Refining an antibody against NirD

NirD is the small subunit of a bacterial nitrite reductase. The site considered here is mostly loops, with some strand residues, and mixes aromatic, aliphatic and charged side chains.

Target sequence: MQFSQSIATTWITVCSLEDIIPNTGVCALVNDQQVAIFRVGQDQLYAIDNYDPFSKAYVLSRGIVGDRNGIPKVASPIYKQNFNLKTGECFDDSAVTIRTFAVQLIDNQVQIGLS

Starting antibody variable domains: VH: QVQLTESGPGLVAPSQSLSITCTVSGFSLTDYLVHWVRQPPGKGLEWLVVIWSDGDTNYNSALKSRLSISKDNSKSQVFLKMNSLQTDDTAMYYCARGMLMDYWGQGTTLTVSS VL: DIELTQSPATLSVTPGDSVSLSCRASQSVRRYLHWYQQKSHESPRLLIKYASTLMSGIPSRFSGSGSGTDFTLSINSVETEDFGMYFCQQDYSDPYTFGGGTKLEIK

Computed backbone of the complex, before any changes:
């Protein structure tokens, strides 16, 4: 359970871990919100808004996963802006932040936390 | 330090063209997009155009036929051109950095008058 | 285009009063609504991003709330330095649009 920015009160199961290829993302519709879920390495999970504020399109789950100095990131498939998967901050425009979601792995099931 | 500075002609006759320059420092135009925004005296803000770090542009459709934007990354300059000026183009013209316009220049005044 | 309607057009207050400024969008901008302050003869300054996140250096008497179409900027105990224009702005959909502004002036 992530704390500090949001406290999850409801957990929704969206898929199994094996439904996400390592170092890729998928999109899930969670309570009418498109959530991009990324698997980094074997079992590190991150969840962010699928909406890319630069292209104004719901595309971030199709982005390229990578890292910057050990910090996991995703590059938008449209204009290539890089987002910190832990914080939602944009590396390429310091004021831009996208929403992150709590995510956990319980019994091989990927769950998204809602507040 | 992030800084933007607009410069332009100040006074221009109707039907002429405007050319104004935004000179930036403290960041690279290959890293950040830049907007132009204007404000007629005593009125609100009107977004004009954006130029993206890769050179793509998006114009306010109401003004698109009269506007063009370009930049020179090596000189850290963004250029706005507006044709067929009318008296209601009189305004303060600002450039601003980034998606959220978190840094603004101090603006340059354009007066369109005979 | 997403139209932003600000109300009231003018607020006349005495320093120390608390005020709320309204911004309504013609369609949902989710939380992609930002507030700017513009003092006389100055450039706009970004106060609040994403409806409610205060920018660094902005006094805590400022706060923002709302999502979707209905947004509020609040100032608790207005100070003399707060008088000026306030604009909301959306970047959810092109083109970027600003509200018409609310003038906060001394009574």
């Amino acid at each position: 359970m992530q704390f500090s920015q949001s406290i999850a009160t409801t957990w929704i199961t969206v898929c199994s871990l094996e439904d996400i290829i390592p170092n890729t993302g998928v999109c899930a519709l969670v309570n009418d919100q498109q959530v991009a879920i990324f698997r980094v390495g074997q079992d590190q999970l991150y969840a962010i808004d699928n909406y890319d504020p630069f292209s104004k399109a719901y595309v971030l789950s199709r982005g390229i996963v990578g890292d910057r100095n050990g910090i996991p990131k995703v590059a938008s498939p449209i204009y290539k802006q890089n987002f910190n998967l832990k914080t939602g901050e944009c590396f390429d425009d310091s004021a831009v932040t996208i929403r992150t979601f709590a995510v956990q792995l319980i019994d091989n099931q990927v769950q998204i936390g809602l507040s | 330090q992030v800084q933007l500075t607009e410069s332009g002609p100040g006074l221009v006759a109707p039907s002429q063209s405007l050319s104004i320059t935004c000179t930036v420092s403290g960041f690279s135009l290959t890293d950040y997009l830049v907007h132009w925004v204007r404000q007629p005296p005593g009125k609100g803000l009107e977004w004009l155009v954006v130029i993206w770090s890769d050179g793509d542009t998006n114009y306010n459709s109401a003004l698109k036929s009269r506007l063009s934007i370009s930049k020179d990354n090596s000189k850290s300059q963004v250029f706005l051109k507006m044709n067929s000026l009318q008296t209601d183009d009189t305004a303060m013209y600002y450039c601003a950095r980034g998606m959220l316009m978190d840094y603004w220049g101090q603006g340059t005044t354009l007066t369109v008058s005979s | 285009d997403i139209e932003l309607t600000q109300s009231p057009a003018t607020l006349s207050v005495t320093p120390g009063d608390s005020v709320s400024l309204s911004c309504r969008a013609s369609q949902s901008v989710r939380r992609y609504l930002h507030w700017y302050q513009q003092k006389s003869h100055e450039s706009p300054r970004l106060l609040i991003k994403y409806a409610s996140t205060l920018m660094s250096g902005i006094p805590s008497r400022f706060s923002g709330s709302g999502s979707g179409t209905d947004f509020t900027l609040s100032i608790n105990s207005v100070e003399t330095e707060d008088f000026g224009m306030y604009f909301c702005q959306q970047d959810y959909s092109d083109p970027y649009t600003f509200g018409g502004g609310t003038k906060l002036e001394i009574k």

Numbering runs sequentially along each chain, without an antibody numbering scheme. All structures and outcomes are computed, and none has been confirmed by experiment. Each mutant is built from and compared with the reference, the best design so far.

Q: What do heavy-chain Val34→Ile and Met99→Phe do alongside light-chain Arg30→Asp? Val34 has no lasting contact, Met99 rests against target Phe54 and Val96, and Arg30 forms a salt bridge with target Asp49.

A: The mutant ranks far worse, with no reliable docking. Placing an acid opposite target Asp49 probably hurts, and the rigid phenylalanine may fit poorly.

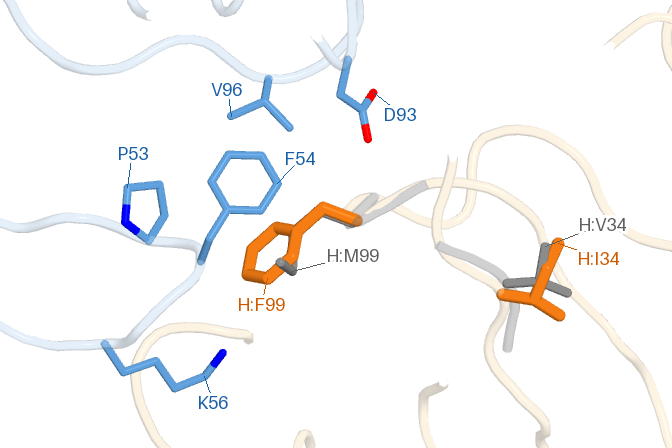
Heavy-chain Met99→Phe and Val34→Ile with target Phe54 and Val96, showing old side chains in gray, new ones in orange and target residues in blue. The close-ups each come from a single predicted structure, whose polar contacts are dashed; only those that persist from model to model count as bonds in the text.

Q: How about heavy-chain Trp52→Tyr with light-chain Ser93→Asp? The tryptophan lies against target Phe54 and Tyr79, while the serine grazes target Lys56.

A: It ranks better and becomes the reference. Tyr52 only brushes Phe54, and the new aspartate makes no lasting contact. Target Lys56 trades its salt bridge with light-chain Asp94 for a hydrogen bond to the light-chain Asp91 backbone. These shifts do not clearly explain the gain.

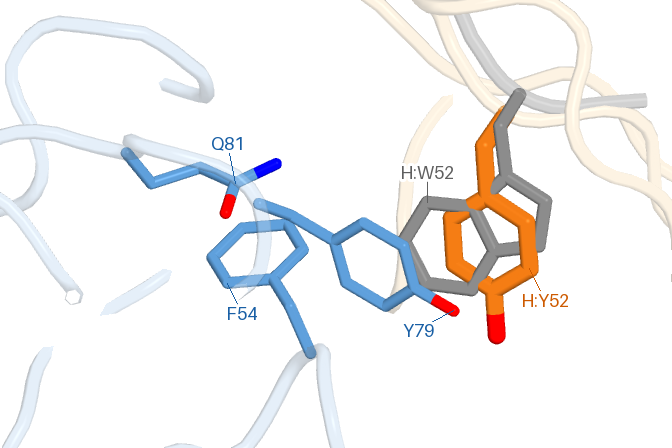
Heavy-chain Trp52→Tyr with target Phe54, Tyr79 and Gln81.

Q: What follows from light-chain Arg30→Leu and Tyr92→Leu? Both original residues hydrogen-bond to target Tyr58; Arg30 also pairs with target Asp49, and Tyr92 holds target Tyr51.

A: Computed binding goes down sharply. Leu92 keeps the packing and backbone bond to Tyr51, but Leu30 disengages. Leucine offers neither charge nor a side-chain hydrogen bond, which this polar patch seems to need.

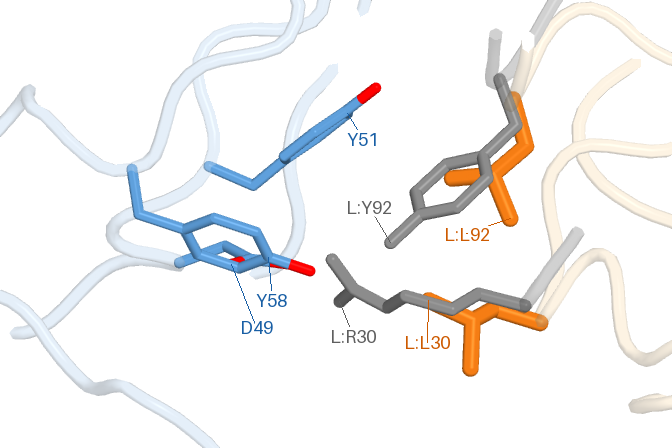
Light-chain Tyr92→Leu and Arg30→Leu with target Asp49, Tyr51 and Tyr58.

Q: And heavy-chain Leu33→Glu, Tyr52→Gln and Asp54→Ser? Leu33 leans on target Phe54, Tyr52 skims it, and Asp54 skims target Tyr79.

A: This mutant ranks much lower and has no dependable placement. Surrounding the hydrophobic Phe54 ring with polar groups is a plausible cause.

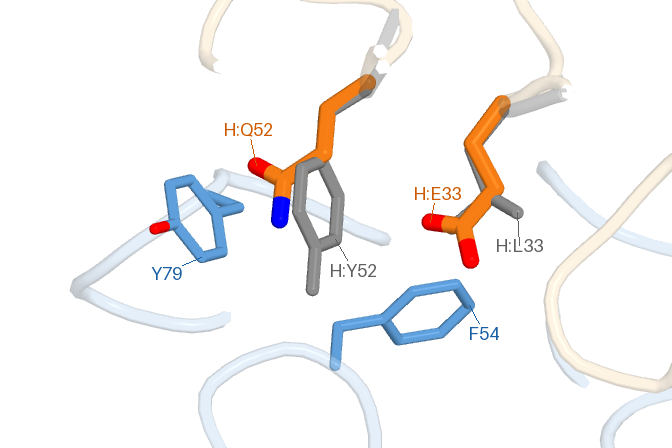
Heavy-chain Tyr52→Gln and Leu33→Glu, overlaid on the earlier pose, with target Phe54 and Tyr79.

Q: What comes of heavy-chain Asp31→Ser and Met99→Leu? Asp31 just reaches target Asp92, while Met99 contacts target Phe54 and bonds through its backbone to target Asp93.

A: The pair is predicted to be advantageous and is carried forward. Ser31 hydrogen-bonds to the target Asp92 backbone. Leu99 keeps methionine's contacts and adds target Pro53 and Val96, and target Lys56 returns to light-chain Asp94. Less charge repulsion and snugger packing could both contribute.

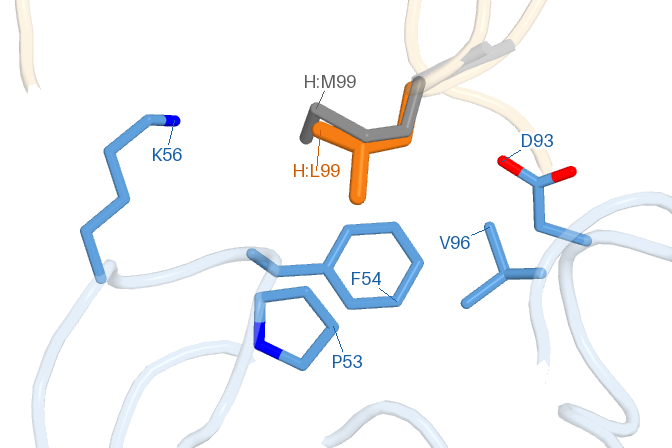
Heavy-chain Met99→Leu with target Pro53, Phe54, Asp93 and Val96.

Q: What about heavy-chain Asp54→Ser with light-chain Tyr50→Lys? The aspartate sits against target Tyr79, and the tyrosine hydrogen-bonds to the target Thr97 backbone.

A: The ranking is essentially unchanged, so the reference stays. Lys50 preserves the bond, suggesting that a long donor can substitute for the ring. Ser54 only grazes Tyr79, and some surrounding contacts lapse while heavy-chain Tyr52 settles against target Phe54.

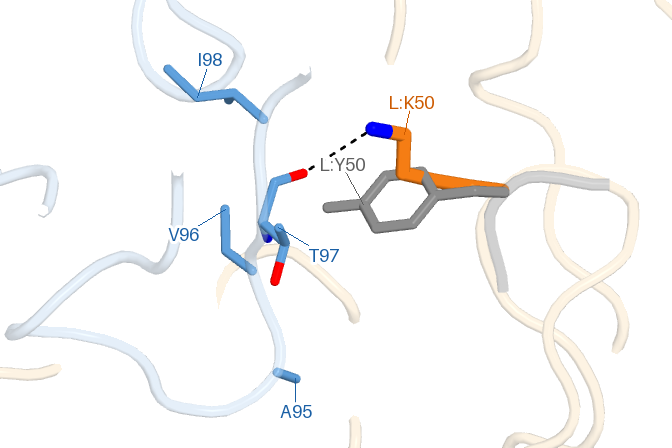
Light-chain Tyr50→Lys with target Ala95, Val96 and Thr97.

Q: How do heavy-chain Tyr52→Trp and light-chain Tyr92→Leu fare? Tyr52 now bonds to the target Phe54 backbone and contacts target Tyr79, while Tyr92 engages target Tyr51 and Tyr58.

A: This is expected to be a much weaker binder. Trp52 lies against Phe54 without the bond, Leu92 again loses Tyr58, and heavy-chain Ser31 releases target Asp92. Both tyrosine hydroxyls may matter.

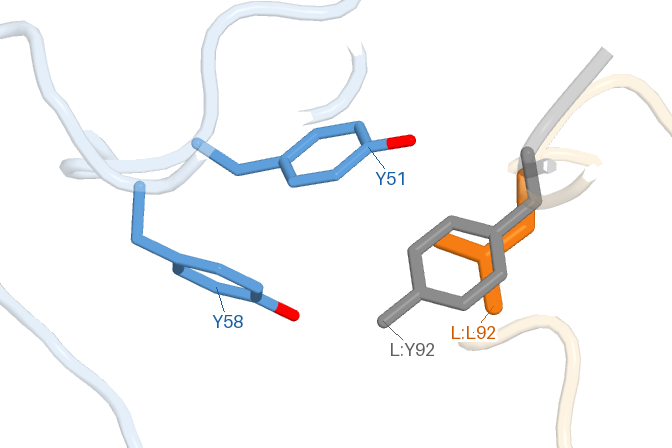
Light-chain Tyr92→Leu with target Tyr51 and Tyr58.

Q: What happens with heavy-chain Asp102→Arg plus light-chain Tyr32→Met and Tyr50→Thr? Asp102 touches target Ala95 near the like-charged target Asp93, Tyr32 contacts target Tyr51, and Tyr50 bonds to target Thr97.

A: The combination is predicted to be severely damaging, leaving the complex unresolved. Any benefit from reversing the charge may be outweighed by arginine's bulk or the loss of the rings.

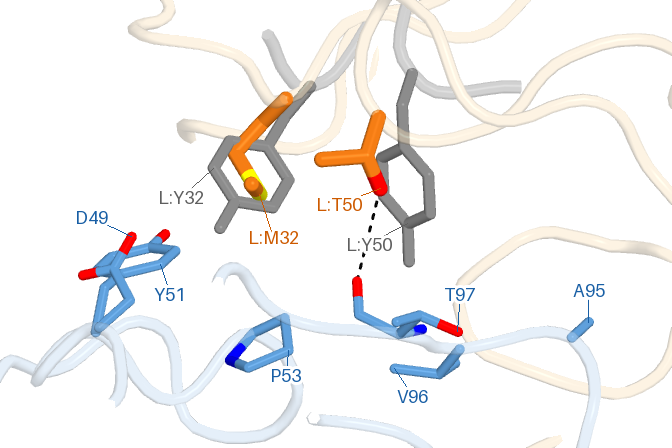
Light-chain Tyr32→Met and Tyr50→Thr with target Tyr51, Ala95 and Thr97.

Q: What of heavy-chain Tyr52→Asp and Leu99→Phe with light-chain Arg30→Gln? The first two positions flank target Phe54, and the arginine links target Asp49 and Tyr58.

A: It ranks far lower, without a trustworthy pose. Losing a ring, crowding a hydrophobic contact and removing a salt bridge are all possible explanations.

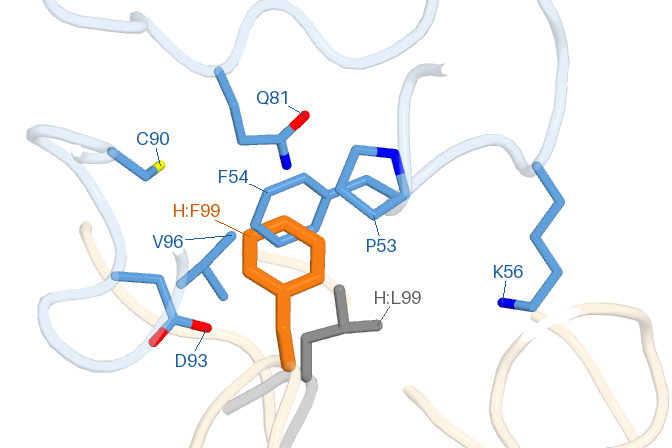
Heavy-chain Leu99→Phe, overlaid on the earlier pose, with target Pro53, Phe54 and Val96.

Q: Where do heavy-chain Leu33→Val and light-chain Tyr32→Met lead? The original side chains rest against target Phe54 and Tyr51, respectively.

A: Computed binding goes down. Both replacements keep their partners, although light-chain Arg31 loses its bond to the target Thr97 backbone. A shorter side chain and a missing ring may cover the target's aromatics less well.

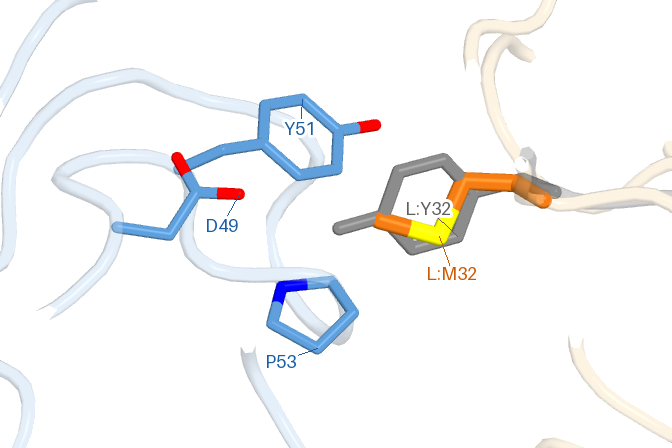
Light-chain Tyr32→Met with target Asp49, Tyr51 and Pro53.

Q: What results from heavy-chain Tyr32→Leu and Asp54→Gly with light-chain Tyr96→Trp? Tyr32 contacts target Asp93 and hydrogen-bonds to target Ser94, Asp54 touches target Tyr79, and Tyr96 bonds to target Lys56.

A: The mutant ranks higher and takes over as the reference. Leu32 retains only Asp93, Gly54 makes no lasting contact, and Trp96 lies against Lys56. Heavy-chain Tyr52 also gains packing with target Phe54. Tryptophan's broad face suits lysine's long side chain and may offset the lost hydrogen bonds, but no replacement can be credited alone.

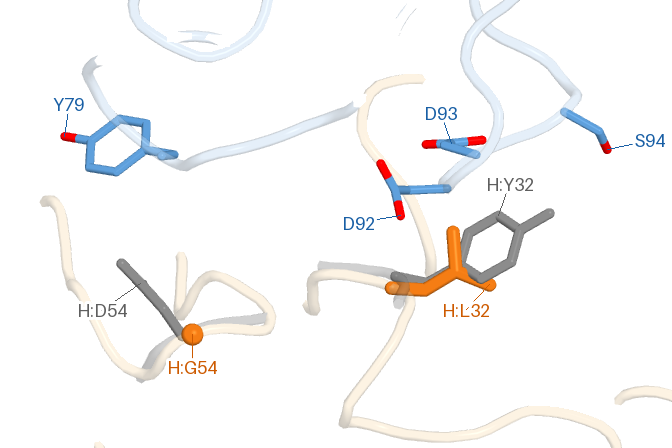
Heavy-chain Tyr32→Leu and Asp54→Gly with target Tyr79, Asp93 and Ser94.

Q: How about heavy-chain Ser31→Ile and Leu99→Tyr with light-chain Tyr92→Asn? Ser31 now grazes target Asp92, Leu99 nestles among target Pro53, Phe54 and Val96, and Tyr92 spans target Tyr51 and Tyr58.

A: It ranks far worse, and the docking is uncertain. Every mutant with a ring at heavy-chain 99 has fared badly, suggesting limited room, though each carries other replacements.

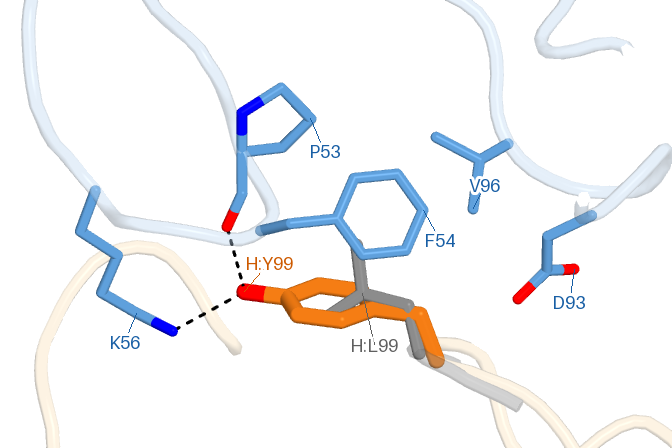
Heavy-chain Leu99→Tyr with target Pro53, Phe54 and Val96.

Q: What do heavy-chain Leu32→Val and light-chain Asp91→Glu bring? Leu32 presses against target Asp93, and Asp91 skirts target Tyr51, Pro53 and Lys56.

A: Computed binding drops steeply. Val32 merely brushes target Asp92 and Asp93, while Glu91 keeps the same faint contacts. Valine may be too short, but the contacts hardly explain so large a fall.

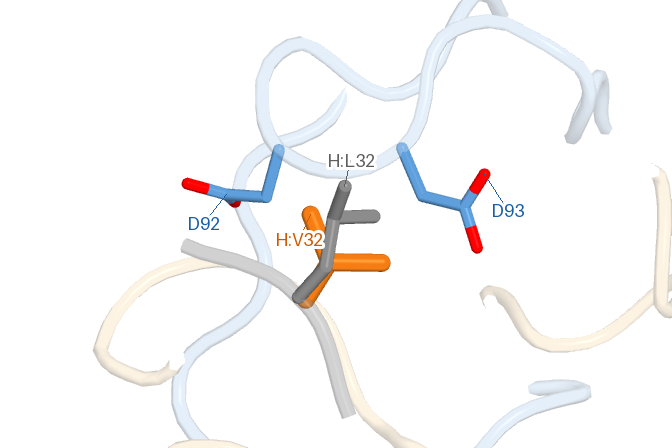
Heavy-chain Leu32→Val with target Asp92 and Asp93.

Q: And heavy-chain Tyr52→Gly with Leu100→Ile? Tyr52 engages target Phe54 and Tyr79, and Leu100 meets target Ala95.

A: A far weaker binder is expected, with no convincing pose. Glycine removes both ring and hydroxyl, probably the greater disruption, although isoleucine's branching could also interfere.

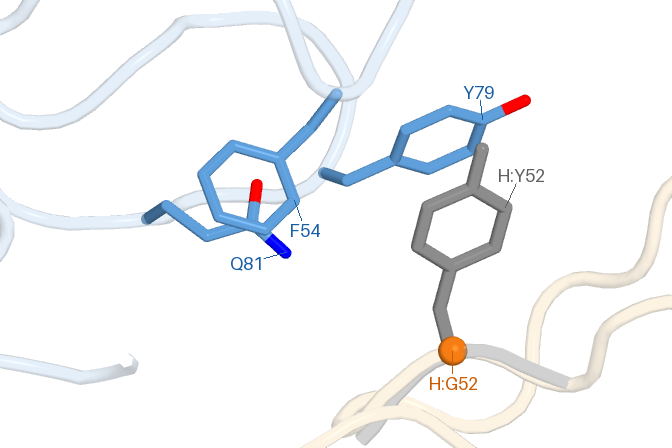
Heavy-chain Tyr52→Gly, overlaid on the earlier pose, with target Phe54 and Tyr79.

Q: What follows heavy-chain Leu32→Tyr with light-chain Lys49→Trp and Tyr50→Asn? Leu32 contacts target Asp93, while Lys49 and Tyr50 bond to the backbones of target Ala95 and Thr97.

A: The mutant ranks much lower and cannot be reliably placed. Earlier references accommodate heavy-chain Tyr32, so suspicion falls on the light-chain replacements, which may break those bonds.

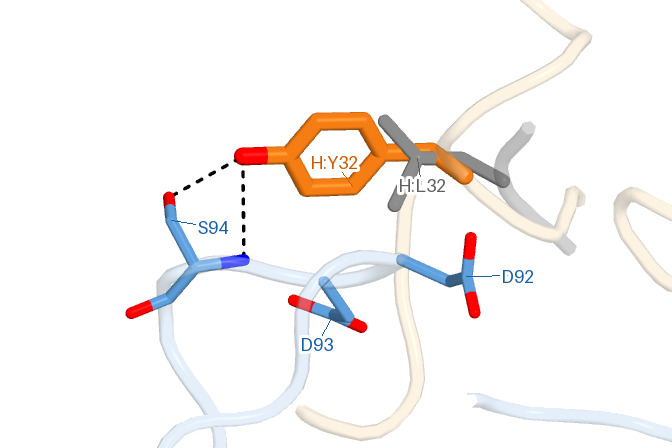
Heavy-chain Leu32→Tyr with target Asp92, Asp93 and Ser94.

Q: How do light-chain Tyr50→Ile and Asp91→Asn compare? Tyr50 bonds to the target Thr97 backbone, and Asp91 lightly meets target Tyr51, Pro53 and Lys56.

A: They are predicted to be strongly damaging. Ile50 loses contact, light-chain Arg31 also releases Thr97, and Asn91 remains peripheral. Isoleucine's inability to donate a side-chain hydrogen bond may matter, as may removing a negative charge near Lys56.

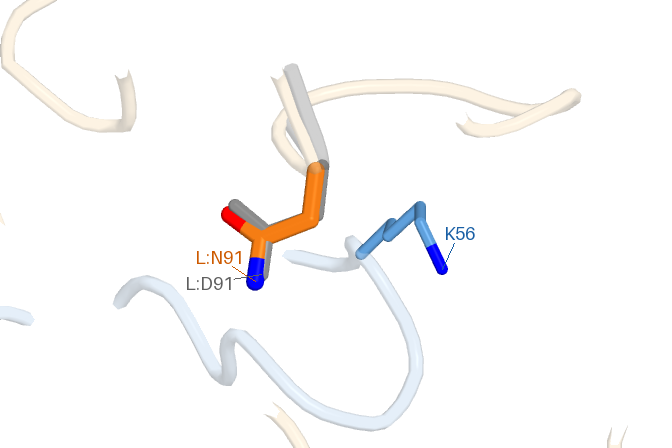
Light-chain Asp91→Asn with target Lys56.

The best design ranks far better than the start and has a confidently predicted interface. It carries heavy-chain Asp31→Ser, Tyr32→Leu, Trp52→Tyr, Asp54→Gly and Met99→Leu, plus light-chain Ser93→Asp and Tyr96→Trp.

Final sequences: VH: QVQLTESGPGLVAPSQSLSITCTVSGFSLTSLLVHWVRQPPGKGLEWLVVIYSGGDTNYNSALKSRLSISKDNSKSQVFLKMNSLQTDDTAMYYCARGLLMDYWGQGTTLTVSS VL: DIELTQSPATLSVTPGDSVSLSCRASQSVRRYLHWYQQKSHESPRLLIKYASTLMSGIPSRFSGSGSGTDFTLSINSVETEDFGMYFCQQDYDDPWTFGGGTKLEIK

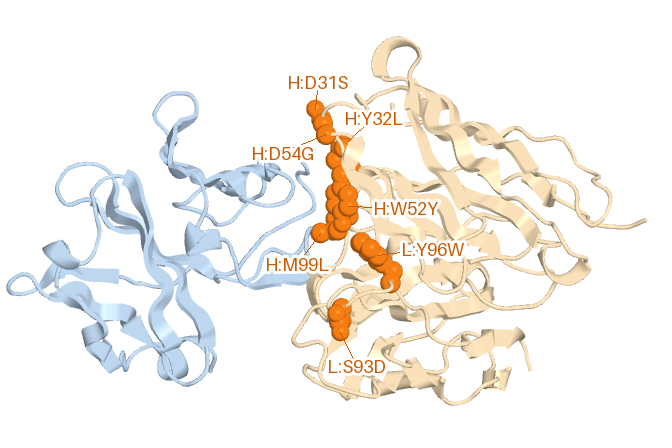
The final complex, with the target pale blue, the antibody pale orange and side chains that differ from the start as orange spheres.

The predictions favor enclosing target Phe54 with leucines at heavy-chain 33 and 99 and tyrosine at heavy-chain 52, with further leucines at heavy-chain 32 and 100 meeting target Asp93 and Ala95. They favor light-chain Arg30 opposite target Asp49, light-chain Tyr32 and Tyr92 around target Tyr51 and Tyr58, and light-chain Asp94 and Trp96 beside target Lys56. The backbone of target Ala95 and Thr97 appears to want long hydrogen-bond donors at light-chain 31, 49 and 50.

Because replacements come in groups, the cautions are inferences. The predictions argue against rings at heavy-chain 99, small or acidic residues at heavy-chain 52, removing the positive charge at light-chain 30, short side chains at light-chain 50, and disturbing light-chain Asp91 or Tyr92.